User: The target is a bacterial DUF1330 domain-containing protein.

Target sequence: MSAYLIVEFTVKDPETYRERYAPIAGQTAKQHAGEVIAGNREFLHGDGSLTSGALVRFTDRETALRWYNSPEFQQLIDVRGVAMDARFSLLDGLPMRADDVRQPV

Starting antibody Fv: VH: EVQLVQSGGDLVQPGGSLRLSCAVSGFTFSRSYMTWVRQAPGRGLEWVSLISTKGTTVYADSVKGRFTISRDNSKNTLYLQMNSLRVEDTAVYYCARMDELGFFSFGLLYWGQGTLVTVSS VL: DIQMTQSPSALSASVGDRVTITCQASQDIDTDLNWYQQKPGKAPKLLIYDASNLHTGVPSRFSGGGSGTDFTFTISSLQPEDIATYYCHQIGNYPETFGQGTKVELK

Computed backbone of the complex, before any changes:
Amino acid sequence: MSAYLIVEFTVKDPETYRERYAPIAGQTAKQHAGEVIAGNREFLHGDGSLTSGALVRFTDRETALRWYNSPEFQQLIDVRGVAMDARFSLLDGLPMRADDVRQPV
Amino acid sequence: EVQLVQSGGDLVQPGGSLRLSCAVSGFTFSRSYMTWVRQAPGRGLEWVSLISTKGTTVYADSVKGRFTISRDNSKNTLYLQMNSLRVEDTAVYYCARMDELGFFSFGLLYWGQGTLVTVSS
Amino acid sequence: DIQMTQSPSALSASVGDRVTITCQASQDIDTDLNWYQQKPGKAPKLLIYDASNLHTGVPSRFSGGGSGTDFTFTISSLQPEDIATYYCHQIGNYPETFGQGTKVELK
């Protein structure tokens, strides 16, 4: 089953994010088949302290955790803390119900 | 609404100077990378220069030492100072905002309307 | 500096045709490549970022692919409003560079 990473974040330092964090972090996610599938979050209700959001799909939970815990992603902790405030959480995809499956004509 | 409004284009002679302006509104200018891109008549796009949020600048080789990108965050205005102008600098000049797209990707999403610079005897 | 070579320089196609444009980088740029559309007298418009992702509001007939040095841009079924010049743009390395453009004309 696919796994979905919810990233909520606010960029504090755009130059550190653009030049030092995003290129390396993006590369590590792509190396583990992470795919950004949603963004441009509109905040509707609740705690709005993090202003931006993205949804990243991985093949499965194990792959997402292997990426997150990888040495190459974990070594970015200090750079990430300068670049942004962030909250990462991971969800399992739900199985597709048989009566919800649509067939192309 | 994000807007980038350009001015300062003119006809100048070779060896002359000109300053282009790009006045912005609808976003926090001080937190944005800004870019100049030019297009000679009937030709393709050419990246010219970029300025970071902290004032770090990068230039195309074709303009290094002659052009200076700058920003005035108090006036929400981007500038391109062009010195020692050459005929091959004749182009429409665009300012553009660098946007973060998705989570790790970047691109030039918002562009000014363009301003023509003609360098001719 | 990274050279971006687009092919072809121009093409003519009919409405409904599949159009393919290629872009080759002189060195590995991973997926740090965007595609822009430009109509005469207008500023360029971002269509595709990170090689394959459609920007919000871009019709699904546009697609992109590739990584490393070889990239493709496809219009699956050409429409009259797609007559324009298309540019690839590498954004991962300074100086940033564009391809020379591909003019798409109606046959």

All structures and outcomes here are computed, so "better" and "worse" reflect predictions about the interface rather than measured affinities.

What does H:M98E/H:L108I do, numbering each chain sequentially, with H: for heavy, L: for light and no prefix for the target?

Reply: This mutant ranks better than the start and becomes the incumbent, the design that further mutations build on. In CDR-H3, H:M98 only grazes R18, whereas glutamate forms a salt bridge with it, and H:F104 gains packing against Y17. Position H:108 has no lasting target contact either way. The new charge pair is the likely benefit, though the mutations are not tested separately.

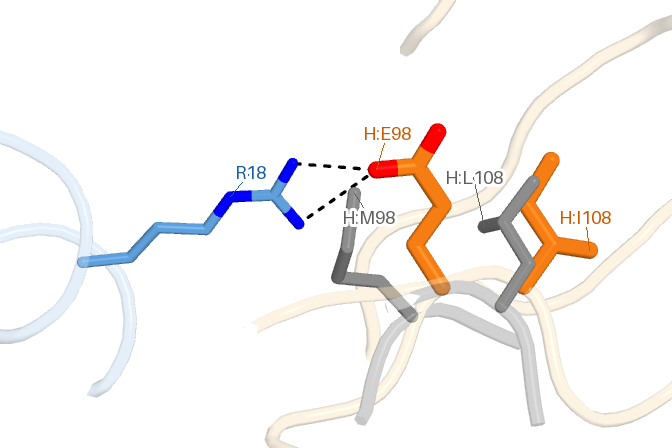
H:M98E/H:L108I is shown with R18, with old side chains gray, new ones orange and target residues blue. Here and below, any dashes link polar atoms that lie close in one sampled model; only those that persist from model to model count as bonds in the text.

User: What about H:R31N/H:Y33E/H:K54R/H:F103Y?

Reply: It ranks far worse, and the antibody shifts on the target. H:N31 leaves V11 and P14 for T51, while H:R54 pairs with D85 instead of D13. H:E33 loses the tyrosine's hold on E15, R18 and E19, and H:Y103 keeps V7 and V36 but loses F9 and A54. Placing an acid near E15 and E19 may contribute, but no single mutation can be blamed.

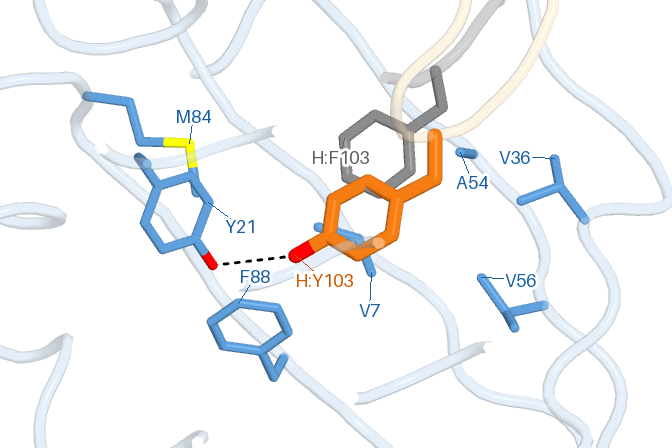
H:F103Y is shown among V7, Y21, V36, A54, V56, M84 and F88.

User: How does L:D50P/L:Y94F fare?

Reply: It is expected to be a much weaker binder, with no reliable placement on the target. L:Y94 lies against E19 and hydrogen-bonds to it, and phenylalanine lacks the hydroxyl for that bond. L:D50 has no persistent contact, but proline could distort CDR-L2, so either change may be responsible.

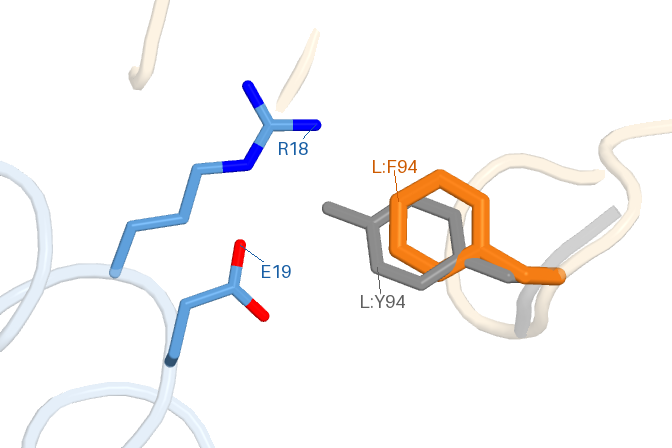
L:Y94F is overlaid on the incumbent's pose beside R18 and E19.

User: And H:R31L/H:F106Y?

Reply: The modelled interaction gets much weaker, and no dependable arrangement emerges. In the incumbent, H:R31 hydrogen-bonds to the V11 backbone and rests on P14, while H:F106 sits against Y17, R18 and A22. Leucine's side chain cannot make that bond, and tyrosine adds a hydroxyl to a packed ring, but their effects cannot be separated here.

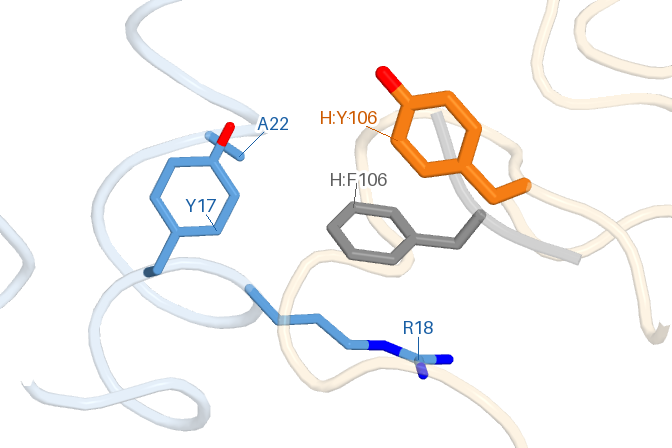
H:F106Y is overlaid on the incumbent's pose near Y17, R18 and A22.

User: What does H:R31M do alone?

Reply: It ranks far worse, and its position on the target is uncertain. Methionine is long and flexible like arginine, but has neither its charge nor its hydrogen-bond donors. This suggests that the incumbent relies on arginine's polar end, perhaps for the bond to V11.

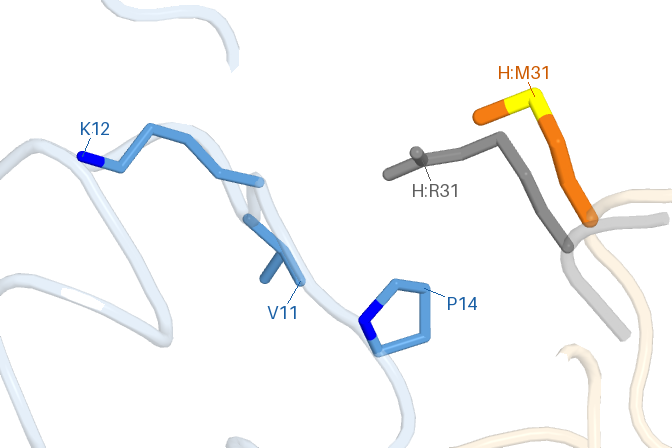
H:R31M is overlaid on the incumbent's pose near V11, K12 and P14.

User: What happens with H:R31Y/H:S52R/H:K54H/L:D50W?

Reply: The set is predicted to destabilize the complex greatly, leaving no trustworthy pose. It replaces the arginine that bonds to V11, the serine that bonds to E15 and the lysine that pairs with D13, and adds bulk to CDR-L2. With so much altered, the cause stays unresolved.

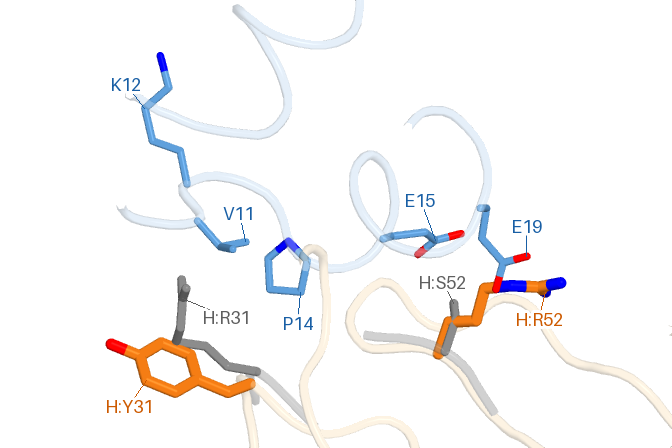
H:R31Y/H:S52R is overlaid on the incumbent's pose with V11, K12, P14, E15 and E19.

User: How about H:Y33N?

Reply: This mutant ranks far worse and cannot be placed with confidence. H:Y33 in CDR-H1 lies across the helical residues E15, R18 and E19 and hydrogen-bonds to E19. Asparagine can also form hydrogen bonds, but is probably too short to reach that partner or cover the same surface.

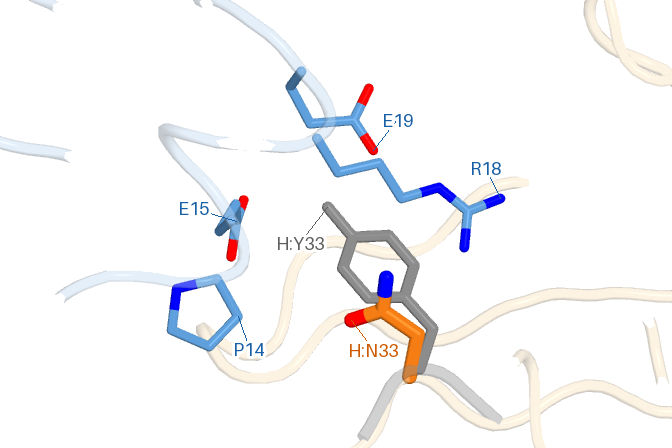
H:Y33N is overlaid on the incumbent's pose beside P14, E15, R18 and E19.

User: And H:S52K?

Reply: The modelled interaction gets stronger, making this the new incumbent. The CDR-H2 serine hydrogen-bonds to E15, whereas lysine lies along both E15 and E19 and forms a salt bridge with E19. Nearby, H:T53 takes over from H:T56 in bonding to E15, and H:F106 loses touch with Y17. A long, positive side chain appears to suit this acidic face of the helix.

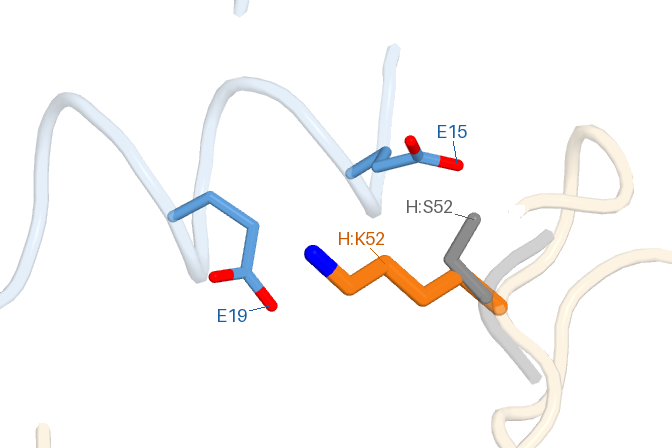
H:S52K is shown with E15 and E19.

User: What comes of H:R31M/H:S32T/L:N53R/L:N93S?

Reply: It ranks better, and all four mutations are carried forward. H:M31 still rests on P14 but gives up the bond to V11. L:R53 hydrogen-bonds to the V36 backbone, where asparagine makes no lasting contact, and positions H:32 and L:93 stay unengaged.

H:R31M alone ranks far worse on the earlier incumbent, so its effect evidently depends on context. The new light-chain contact or the inherited H:K52 may make the V11 bond dispensable, but no mutant isolates the cause.

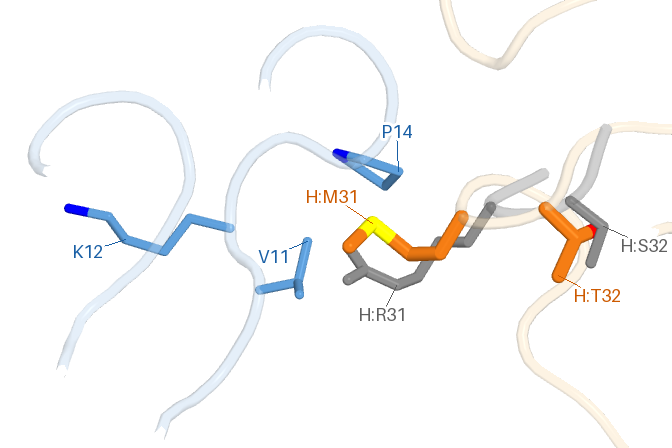
H:R31M/H:S32T is shown with V11, K12 and P14.

User: How does H:E100Q/H:F104W compare?

Reply: It ranks about the same, so the incumbent stays. Glutamine preserves the packing and hydrogen bond with Y17, suggesting that a charge is unnecessary there. Tryptophan keeps A22, A25 and G26 but exchanges Y17 and Y21 for V36. The H:F103 backbone gains a bond to Y17 and L:R53 pairs with E35, without a net predicted benefit.

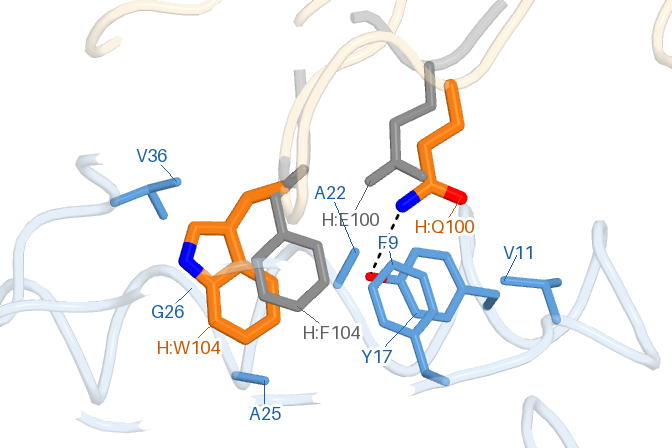
H:E100Q/H:F104W is shown among F9, V11, Y17, A22, A25, G26 and V36.

User: What about H:K52Y?

Reply: A much weaker binder is expected. The salt bridge to E19 disappears, and the antibody adopts a different pose, with the tyrosine against V11 and P14. A bulky neutral ring seems a poor substitute for a flexible cation beside E15 and E19.

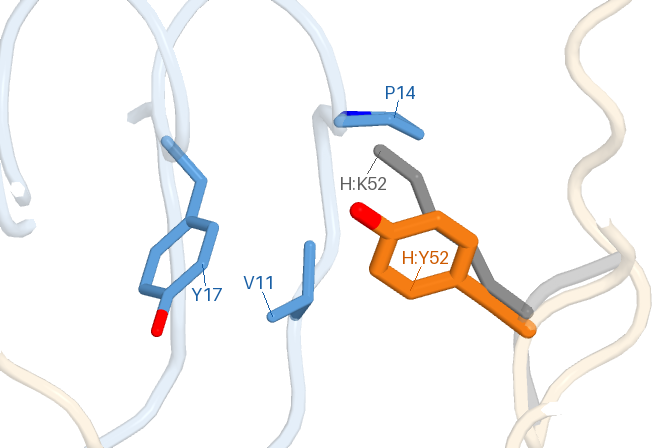
H:K52Y is shown near V11, P14 and Y17, with the incumbent overlaid on the mutant's pose.

User: And L:D30E?

Reply: The ranking is essentially unchanged, and the mutation is not kept. L:D30 in CDR-L1 forms a salt bridge with K30, while the longer glutamate only brushes it. That bridge therefore seems to contribute little.

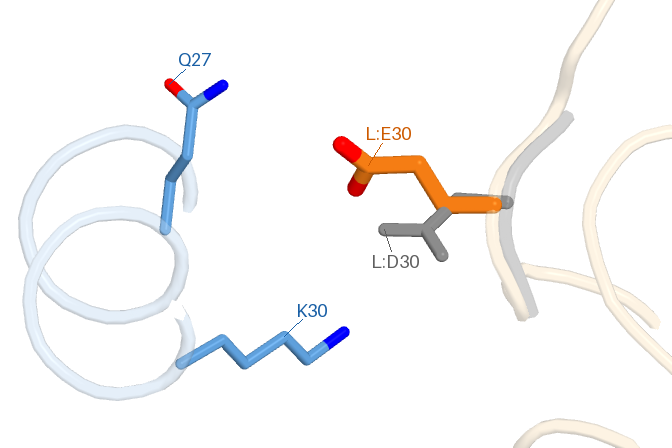
L:D30E is shown with Q27 and K30.

User: What does H:Y33S do?

Reply: It is predicted to destabilize the complex severely, and no credible pose remains. Serine has a hydroxyl, but lacks the ring that covers E15, R18 and E19 and carries that hydroxyl out to E19. Together with the asparagine result, this suggests that polarity cannot replace tyrosine's size and reach.

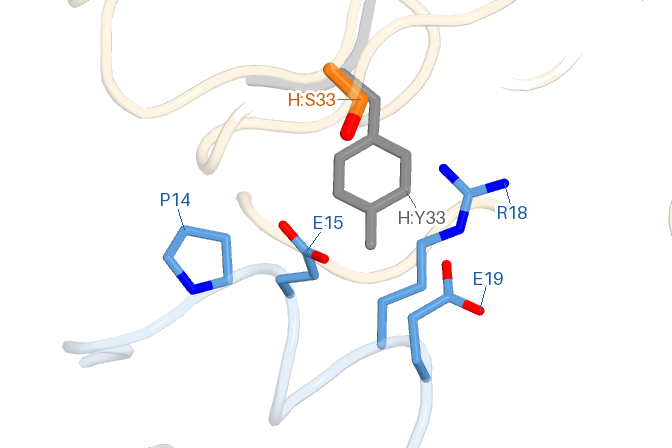
H:Y33S is overlaid on the incumbent's pose beside P14, E15, R18 and E19.

User: How does H:K52R fare?

Reply: It ranks level with the incumbent, so lysine stays. Arginine reproduces both the packing along E15 and E19 and the salt bridge to E19. Either long cation apparently serves, which hints that the earlier mutant containing H:S52R suffers from its other changes or its different background.

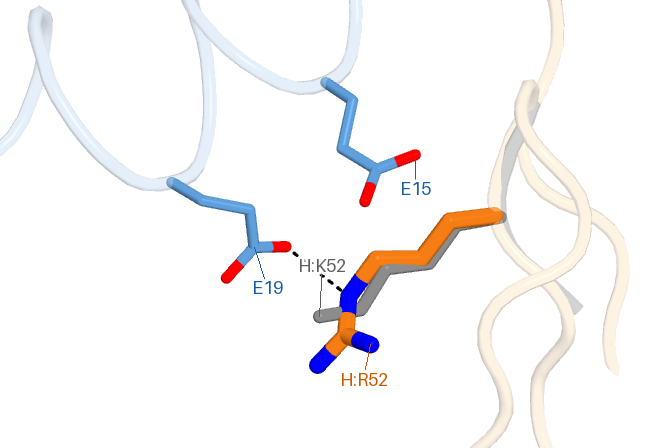
H:K52R is shown with E15 and E19.

User: What happens with H:G102L/H:F103L?

Reply: The modelled interaction holds steady, and the incumbent is retained. Position H:102 trades a backbone hydrogen bond to N40 for packing against V36. H:L103 still meets the strand residues F9, V36 and A54, but loses V56. This hydrophobic patch seems to accept an aliphatic side chain, although the neighbouring leucine may be compensating.

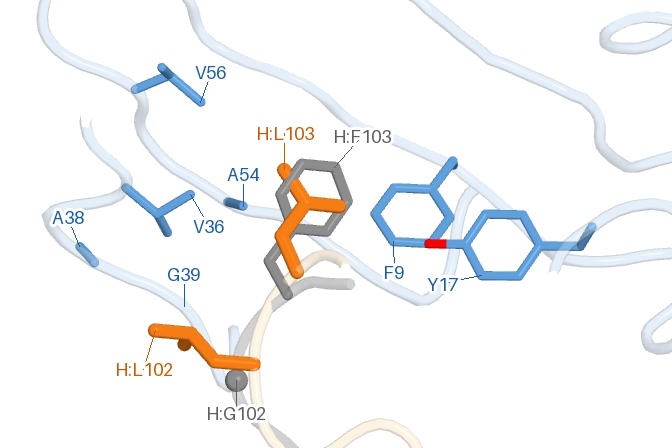
H:G102L/H:F103L is shown among F9, Y17, V36, A38, G39, A54 and V56.

User: And H:K52G?

Reply: It ranks far worse. Glycine loses the lysine's contacts with E15 and E19, and the effect spreads: H:Y33 no longer packs against E19, and L:Y94 loses its hydrogen bond to it. Since the earlier serine supports those neighbouring contacts, the cause probably goes beyond lost charge, perhaps to an empty space or a looser loop.

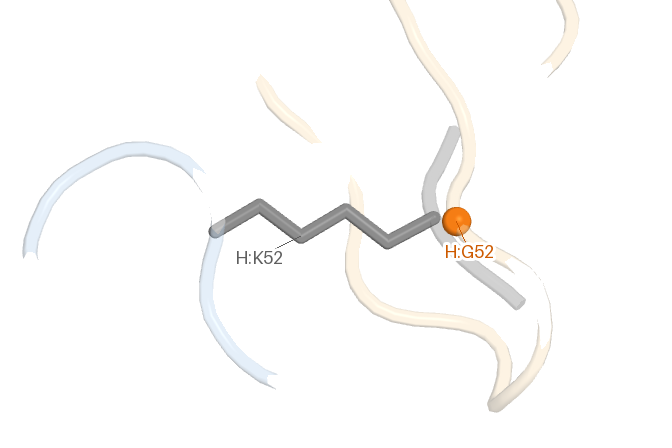
H:K52G is shown with the incumbent overlaid on the mutant's pose and no target residue near enough to draw.

User: How about H:F106D?

Reply: This mutant is expected to be a weaker binder. Aspartate stays against R18, as phenylalanine does, and adds a salt bridge, while L:Y94 loses its packing against E19. R18 already pairs with H:E98 and L:E96, so another acid may crowd like charges and fail to repay the cost of shedding water.

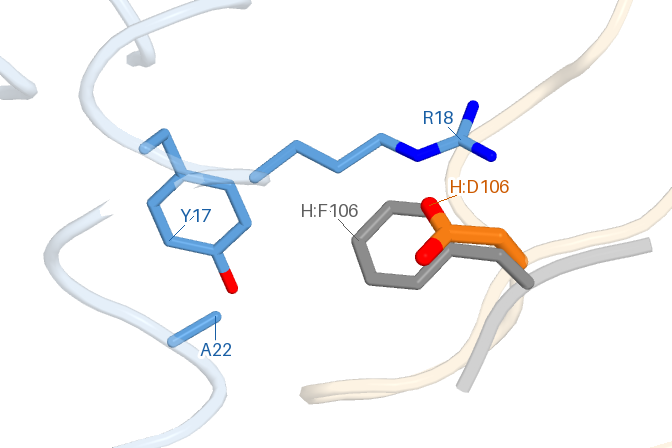
H:F106D is shown with Y17, R18 and A22.

User: What does L:Y94W do?

Reply: Predicted binding is about the same, and tyrosine is kept. Tryptophan still lies against E19 but makes no hydrogen bond to it, and L:E96 loses its salt bridge with R18. The larger ring may offset these losses, though the contacts alone do not explain the tie.

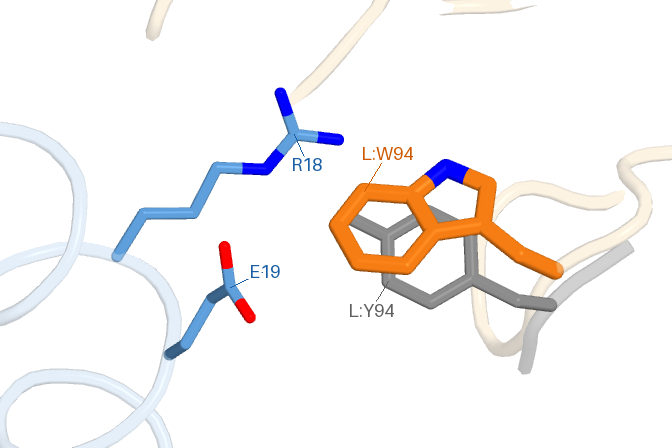
L:Y94W is shown with R18 and E19.

User: Which design ranks best overall, and what does this target want from a binder?

Reply: The best carries H:R31M/H:S32T/H:S52K/H:M98E/H:L108I/L:N53R/L:N93S. It ranks far better than the start, and its interface is predicted with confidence.

Final sequence: VH: EVQLVQSGGDLVQPGGSLRLSCAVSGFTFSMTYMTWVRQAPGRGLEWVSLIKTKGTTVYADSVKGRFTISRDNSKNTLYLQMNSLRVEDTAVYYCAREDELGFFSFGILYWGQGTLVTVSS VL: DIQMTQSPSALSASVGDRVTITCQASQDIDTDLNWYQQKPGKAPKLLIYDASRLHTGVPSRFSGGGSGTDFTFTISSLQPEDIATYYCHQIGSYPETFGQGTKVELK

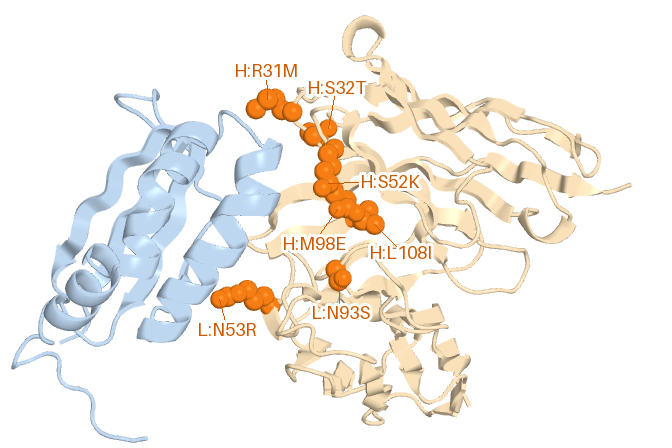
The whole final complex shows the target in pale blue and the binder in pale orange, with side chains that differ from the start as orange spheres.

The predictions favor complementary charges and aromatic packing along the helix bearing E15, R18 and E19. That means lysine or arginine at H:52, tyrosine at H:33 and, probably, glutamate at H:98. Phenylalanine is preferred to aspartate at H:106, and either tyrosine or tryptophan serves at L:94.

They also favor keeping hydrophobic side chains in CDR-H3, with H:103 against the strands and an aromatic H:104 against A22, A25 and G26, although the alternatives there are tested only in pairs. The best design further places H:K54 at D13, H:E100 at Y17 and L:R53 at the V36 backbone, contacts whose individual worth is unknown.

The changes to avoid are small polar residues at H:33, glycine or tyrosine at H:52, and an extra acid beside an already paired R18. Replacing H:R31 calls for caution, because methionine there ranks well only alongside other mutations.